Engineer: The target is a DUF2508 domain-containing protein from Thermosediminibacter: MKKGFNGGSAELERILLEEIEKAKQEMQLAEKAFQWVQNDPEEVDAALSRMEAALARYNFLIRQAKAMRITIDKITMYSQLLQ
The starting antibody Fv is: VH: QVQLQESGPGLVAPSQSLSITCTVSGFSLTDYNVNWVRQPPGKGLEWLGMIKDSGSTKYNSALKSRLSISKDNSKSQVFLKMNSLHTDDTARYYCARSYMVSMDYWGQGTTVTVSS VL: DIVLTQSPASLSASVGETVTITCRASGNIKKALAWYQQKQGKSPQLLVYYSSYLLDGVPSRFSGSGSGTQYSLKINSLQPDDFGSYYCQHTYGGGTFGGGTKLEIK

The predicted pose of the binder on its target:
Amino acid sequence: MKKGFNGGSAELERILLEEIEKAKQEMQLAEKAFQWVQNDPEEVDAALSRMEAALARYNFLIRQAKAMRITIDKITMYSQLLQ
Amino acid sequence: QVQLQESGPGLVAPSQSLSITCTVSGFSLTDYNVNWVRQPPGKGLEWLGMIKDSGSTKYNSALKSRLSISKDNSKSQVFLKMNSLHTDDTARYYCARSYMVSMDYWGQGTTVTVSS
Amino acid sequence: DIVLTQSPASLSASVGETVTITCRASGNIKKALAWYQQKQGKSPQLLVYYSSYLLDGVPSRFSGSGSGTQYSLKINSLQPDDFGSYYCQHTYGGGTFGGGTKLEIK
Repeated sequence: MKKGFNGGSAELERILLEEIEKAKQEMQLAEKAFQWVQNDPEEVDAALSRMEAALARYNFLIRQAKAMRITIDKITMYSQLLQ
Repeated sequence: QVQLQESGPGLVAPSQSLSITCTVSGFSLTDYNVNWVRQPPGKGLEWLGMIKDSGSTKYNSALKSRLSISKDNSKSQVFLKMNSLHTDDTARYYCARSYMVSMDYWGQGTTVTVSS
Repeated sequence: DIVLTQSPASLSASVGETVTITCRASGNIKKALAWYQQKQGKSPQLLVYYSSYLLDGVPSRFSGSGSGTQYSLKINSLQPDDFGSYYCQHTYGGGTFGGGTKLEIK
């Protein structure tokens, strides 16, 4: 995959910010799906599993951002720009 | 940025009805559920019910017969109504936004006293 | 309906100590449990959601754990600002709070 020679770290940051935004959207969708579930035990279990996976993915990406010294303020600003 | 604020009557006589308004800002009522919670003086928290982004509601089963929650999305307002008040309904009443089976933003609450 | 039994009801501890508060559910709540802190005269503040995830801005000395019917909140190295009341809560089954734990300075 070709990319700019000086853009390796900046491209990794951009990709990570995009993945964080996708994970936030999935968290919101998973919570909405969970709130719409009927009392069917299989549907409840599936919705909770989706929500747990979404939370785990988001928190993993936030840990990666912190390791790259990306601040929470920067993540928030990026999310606001996409809205 | 996200804020919720309750406004209620303060003092209400027994057997009458309570009406409280929650005004929200920083988010849309079409995107988030809102909960009502109360706390009698010196006691713990009691969940009353919630209204979903869709407009459907859930209530505390012990209080369901006396509760009604509604909203006006365009005014960013959520309404709590409770009928047939008793002195035991004296409490601080809160509205709070749902987040991941929890409540991340709370209003400051409004105190309602039920007394003759 | 699911009942949450929170223990202890009150707890005295010194600054610098580590404390654990527990919340037991009468049925499996599958990690759908939150912890709140409430200081006197103030609104509750969310600390932990979905059993173990800290809300952004909550100090890392707070940690939540548990699954099934047993959940706990651990506070390492207590600070003066940590004293107050703590509540667990599960919103399925009609929204249930534990009875609360008052954490006081010894």
How does it sit?

Analyst: Everything here is computed, not measured: binding outcomes come from assessing interfaces in predicted structures. HC and LC mark the binder's heavy and light chains, each numbered sequentially; unmarked residues are the target's. The Fv lies against a helical surface, with CDR-H3 on M27, F34, M51 and L55, and CDR-L2 around L55. Salt bridges reach K32, D45 and E52.

Engineer: The first trial makes HC V101H, LC K30H and LC Y53F. What happens?

Analyst: The valine touches F34 and M51, the lysine D45 and L48, and the tyrosine L55 and N59. Predicted affinity decreases sharply. No reliable pose emerges, so contacts cannot explain why.

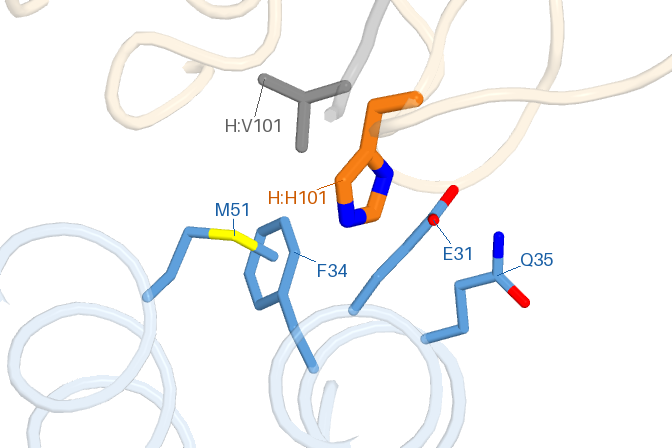
HC V101H is shown with the old side chain gray, the new orange, and target E31, F34, Q35 and M51 blue. Here and below, any dashes link polar atoms that lie close in one sampled model; the text counts only contacts that most of the models share.

Engineer: What about HC Y99F and HC V101L?

Analyst: The tyrosine rests on M27, the valine on F34 and M51. This pair is predicted to bind better and becomes the baseline. Those contacts persist, while leucine adds packing and a backbone hydrogen bond to E31. Its larger hydrophobic side chain may fit more snugly.

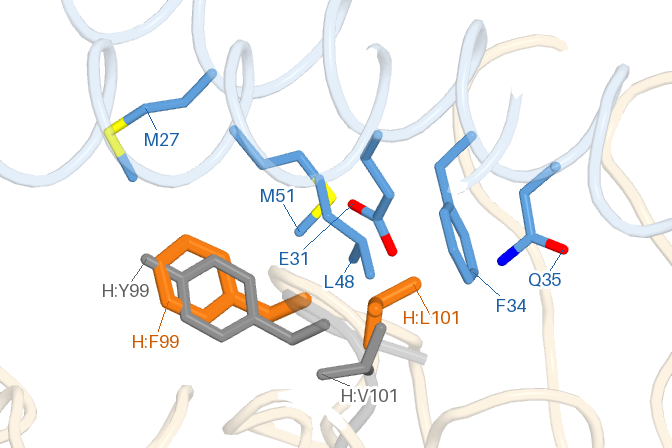
HC V101L and HC Y99F appear with target M27, E31, F34 and M51.

Engineer: And HC K52Y, HC F99Y and LC L33F?

Analyst: The lysine grazes Q35, the phenylalanine touches M27, and the leucine has no steady contact. Predicted affinity is essentially unchanged, so the baseline stays. HC Y52 settles against Q35 while HC Y99 loosens from M27, possibly cancelling out.

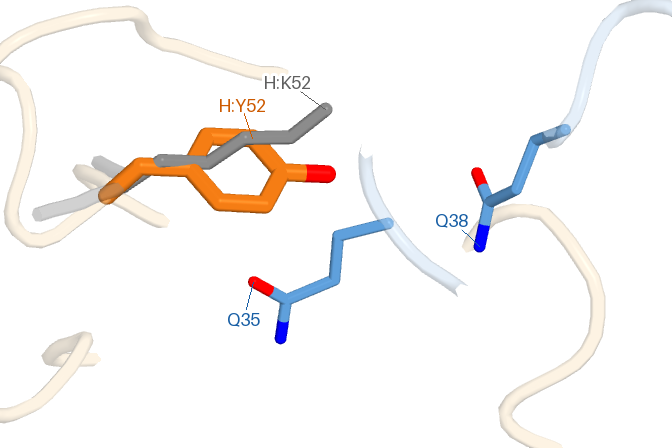
HC K52Y is shown beside target Q35 and Q38.

Engineer: How do LC K31H, LC D56I and LC G93Q fare?

Analyst: The lysine pairs with E52, the aspartate hydrogen-bonds to Y58, and the glycine lacks a partner. Predicted binding holds level, and none is kept. Isoleucine reaches I72 and I75, perhaps offsetting the lost polar contacts.

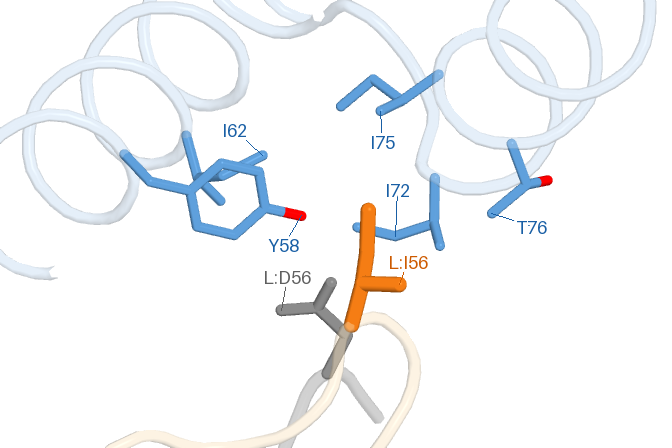
LC D56I appears with target Y58, I72 and I75.

Engineer: What about HC D31I with LC Y49D?

Analyst: The aspartate brushes K32; the framework tyrosine lies on L55. The variant is predicted to bind far worse and cannot be placed confidently. A charge beside hydrophobic L55 may be costly.

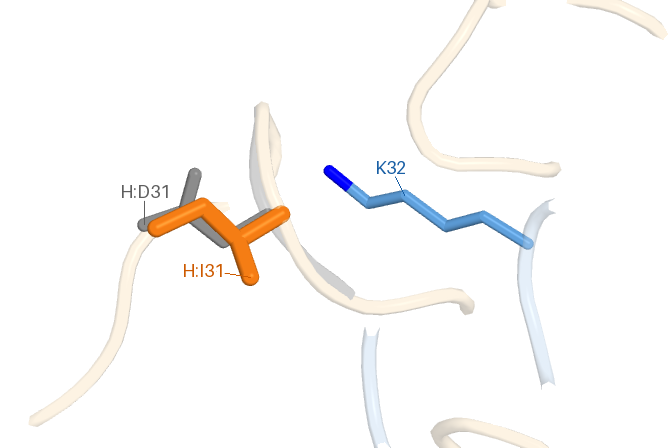
HC D31I is overlaid on the earlier pose near target K32.

Engineer: And HC K52Y, LC Y50F and LC Y53F?

Analyst: The lysine skims Q35. Both tyrosines touch L55, with LC Y50 also on E52 and LC Y53 on A56 and N59. The mutations are predicted to boost binding, and all carry forward. HC Y52 meets Q35 and hydrogen-bonds to Q38, LC F50 adds L48 and M51, and LC F53 adds E52. Without hydroxyls, the rings may sit closer to the helix.

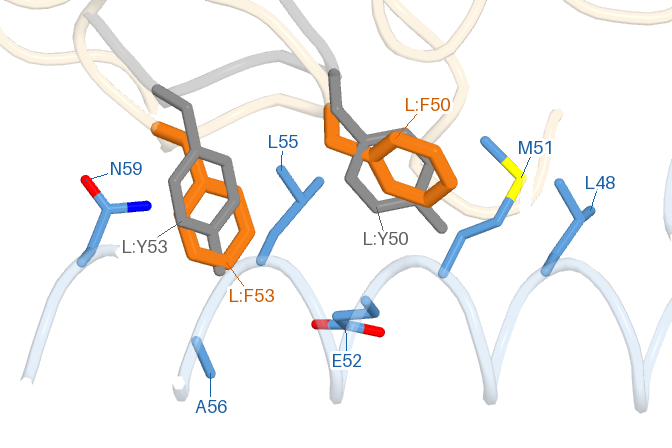
LC Y53F and LC Y50F face target L48, M51, E52 and L55.

Engineer: What do HC Y32R, HC Y52T and LC Y49F do?

Analyst: These tyrosines respectively graze Q28, engage Q35 and Q38, and touch L55. Predicted affinity hardly moves, leaving the baseline in place. The Q38 hydrogen bond goes while the other contacts remain, suggesting it is dispensable.

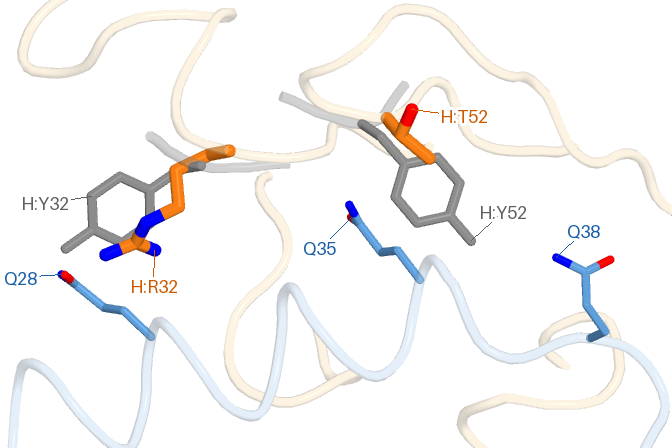
HC Y52T and HC Y32R appear with target Q28, Q35 and Q38.

Engineer: How about LC A32L, LC S52K and LC Y92I?

Analyst: Of these, only the tyrosine has steady contacts, with F34 and V44. This design is predicted to bind more tightly and becomes the baseline. Isoleucine gives up those contacts, but LC L32 covers F34 and L48, and LC K52 forms a salt bridge with E52. Added hydrophobic packing and charge pairing plausibly outweigh the loss.

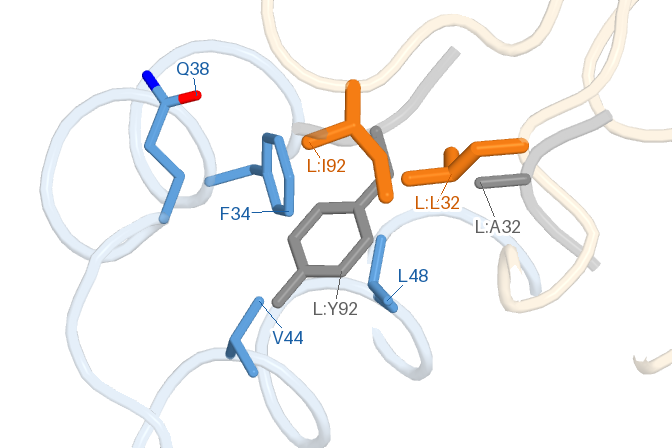
LC Y92I and LC A32L are shown with target F34, V44 and L48.

Engineer: What follows from LC L33F, LC S51T and LC F53Y?

Analyst: Only the phenylalanine engages the target, spanning E52, L55, A56 and N59. Predicted affinity decreases. Tyrosine retains just L55 and N59, and LC K52 loses its salt bridge; the hydroxyl may disturb the ring's seating.

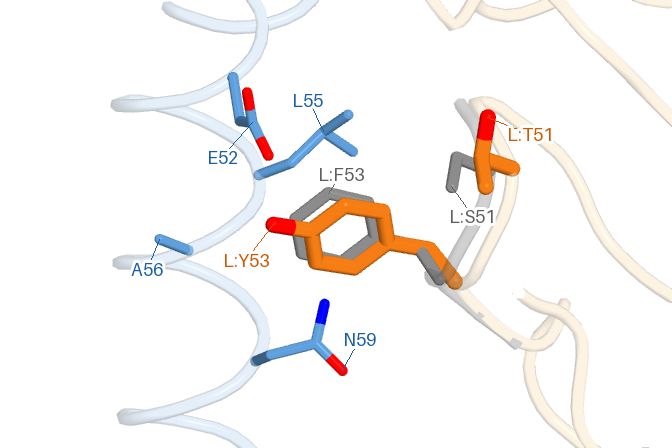
LC F53Y and LC S51T appear with target E52, L55, A56 and N59.

Engineer: And HC M100Y, HC L101K and LC Y49W?

Analyst: The methionine touches M27, E31 and L55, the leucine F34 and M51, and both backbones bond to E31. The tyrosine meets L55. The trial is predicted to diminish binding greatly. Without a dependable pose, crowding and buried charge are only guesses.

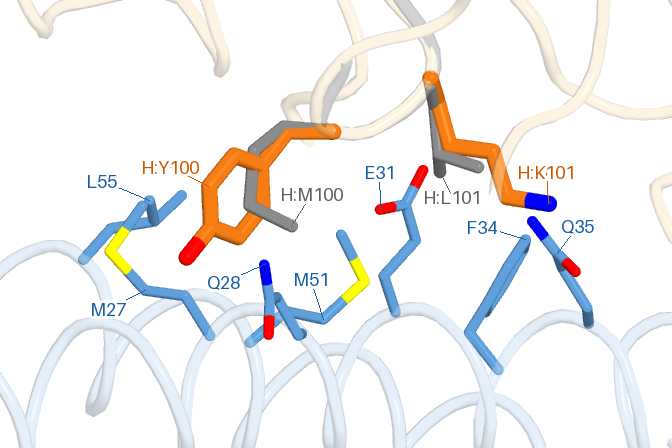
HC M100Y and HC L101K are overlaid on the earlier pose near target M27, E31, F34 and M51.

Engineer: What about LC F53L with LC G93Y?

Analyst: The ring covers its patch from E52 to N59, and the glycine brushes Q38. The pair is predicted to bind much more weakly. Leucine keeps only L55, tyrosine grazes V44, and the E52 salt bridges disappear. A broad ring may support those neighbouring pairs.

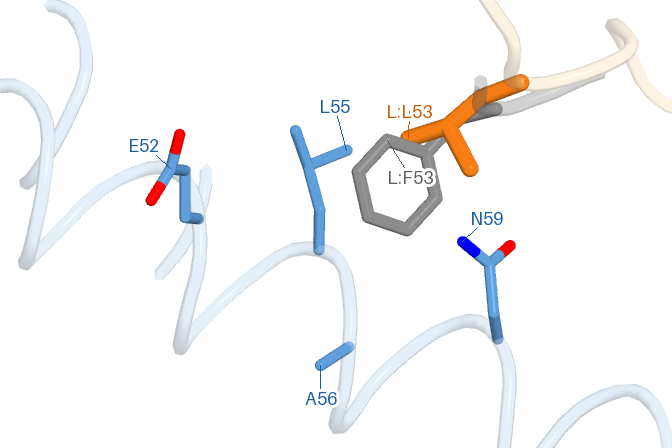
LC F53L faces target E52, L55, A56 and N59.

Engineer: How do HC D53E, HC F99L and LC F53K fare?

Analyst: The aspartate pairs with K32, HC F99 touches M27, and LC F53 covers the L55 patch. Predicted affinity decreases steeply. The pose shifts: glutamate bonds to Q28 instead, leucine adds L55 and Y58, and lysine pairs with E52. These apparently cannot replace the ring's packing and the backbone bond HC M100 loses with E31.

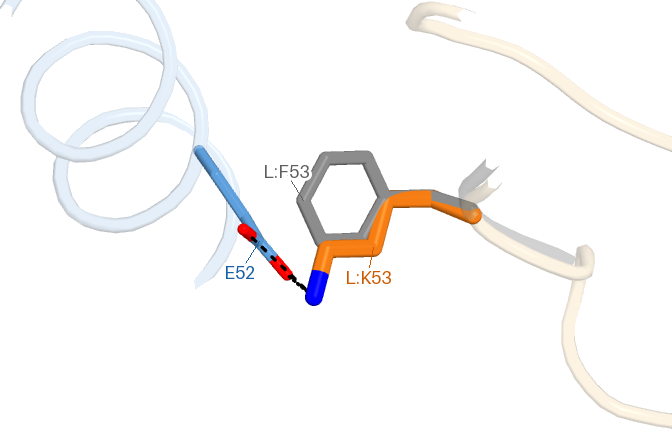
LC F53K appears beside target E52, with the old binder overlaid on the new pose.

Engineer: And HC D53S with LC F53P?

Analyst: The starting contacts are again the K32 salt bridge and the L55 patch. This variant is predicted to bind far worse. Serine scarcely reaches K32, proline touches only L55, and LC K31 loses E52. Lost charge pairing and reduced coverage could both contribute.

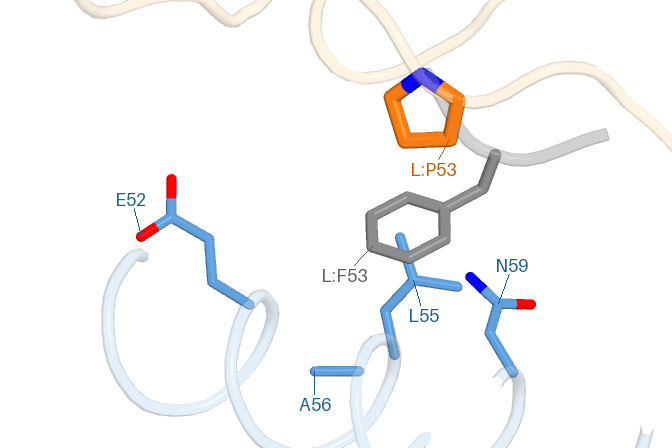
LC F53P is shown against target E52, L55, A56 and N59.

Engineer: What do HC Y32H and LC Y49L do?

Analyst: The former tyrosine skims Q28, and the latter rests on L55. Predicted binding is about the same, so the baseline stands. Both replacements keep those contacts, although LC K31 loses E52. A nonaromatic hydrophobe seems adequate at LC 49.

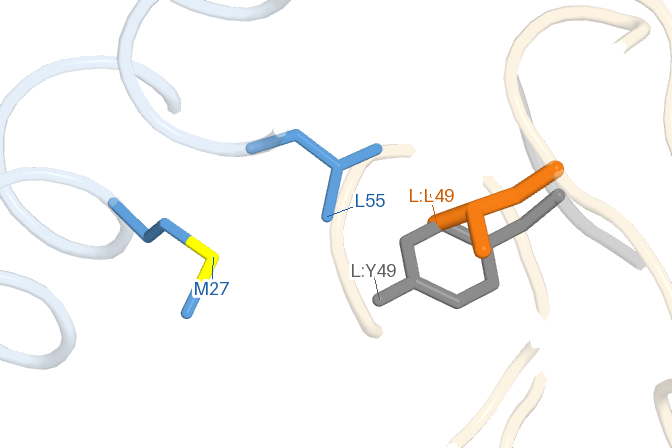
LC Y49L appears with target M27 and L55.

Engineer: How about HC N33L, LC L32F and LC D56T?

Analyst: The asparagine grazes Q35, the leucine covers F34 and L48, and the aspartate bonds to Y58. Together they are predicted to diminish binding. In a shifted pose, HC L33 meets E31, LC F32 trades F34 for M51, and LC T56 touches I72. The E52 salt bridges break, perhaps because extra bulk displaces the binder.

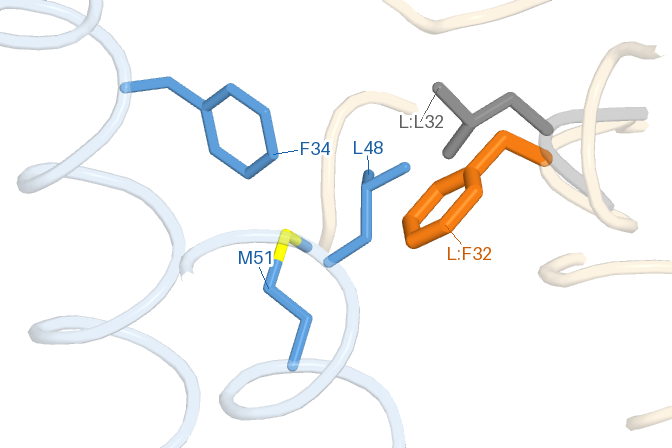
LC L32F faces target F34, L48 and M51.

Engineer: And HC Y52P, HC M100S and LC L32F?

Analyst: The tyrosine touches Q35; the methionine M27, E31 and L55; the leucine F34 and L48. Predicted affinity decreases greatly. The binder shifts, proline loses Q35, and phenylalanine again exchanges F34 for M51. Serine keeps L55 and the E31 backbone bond but loses M27, so reduced packing may contribute.

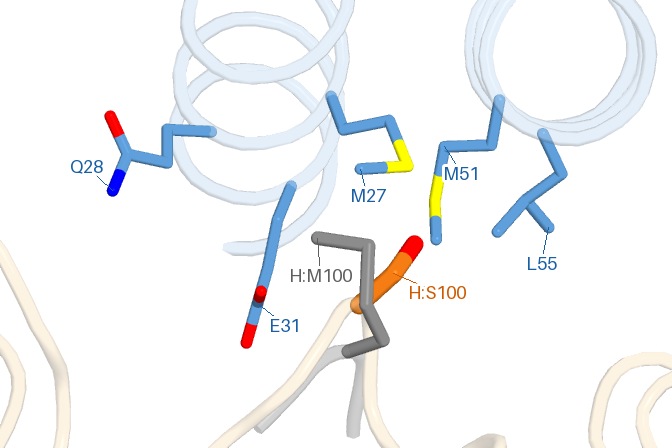
HC M100S appears with target M27, E31 and L55.

Engineer: Which design comes out best?

Analyst: The baseline carrying HC K52Y, HC Y99F, HC V101L, LC A32L, LC Y50F, LC S52K, LC Y53F and LC Y92I: VH: QVQLQESGPGLVAPSQSLSITCTVSGFSLTDYNVNWVRQPPGKGLEWLGMIYDSGSTKYNSALKSRLSISKDNSKSQVFLKMNSLHTDDTARYYCARSFMLSMDYWGQGTTVTVSS VL: DIVLTQSPASLSASVGETVTITCRASGNIKKLLAWYQQKQGKSPQLLVYFSKFLLDGVPSRFSGSGSGTQYSLKINSLQPDDFGSYYCQHTIGGGTFGGGTKLEIK
It is predicted to bind far better than the start, with moderate confidence in its interface.

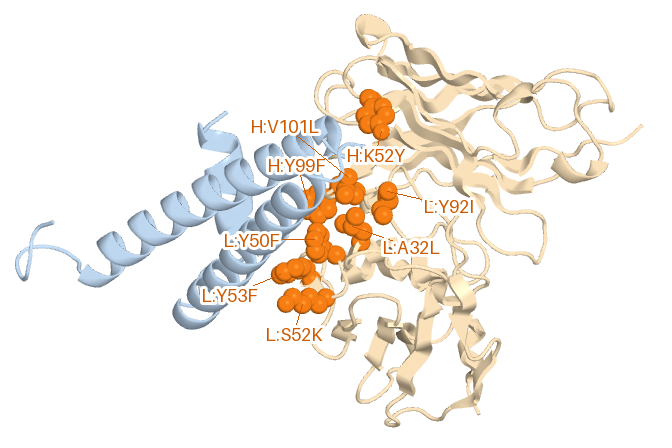
The whole complex shows the target pale blue, the binder pale orange, and mutated side chains as orange spheres.

Engineer: What does this target want from a binder?

Analyst: Mutations come in groups, so individual preferences are inferences. The predictions favor a hydrophobic centre: HC F99, HC M100 and HC L101 over M27, F34, M51 and L55, with backbone bonds to E31; LC L32 on F34 and L48; and phenylalanines at LC 50 and LC 53 around L55. Complementary charges surround it: HC D53 for K32, LC K30 for D45, and LC K31 and LC K52 for E52. LC 49 accepts tyrosine, phenylalanine or leucine, and HC 52 tyrosine or threonine. The predictions disfavor replacing LC F53, enlarging LC L32, changing HC M100 to serine or tyrosine, and putting charge at HC 101 or LC 49.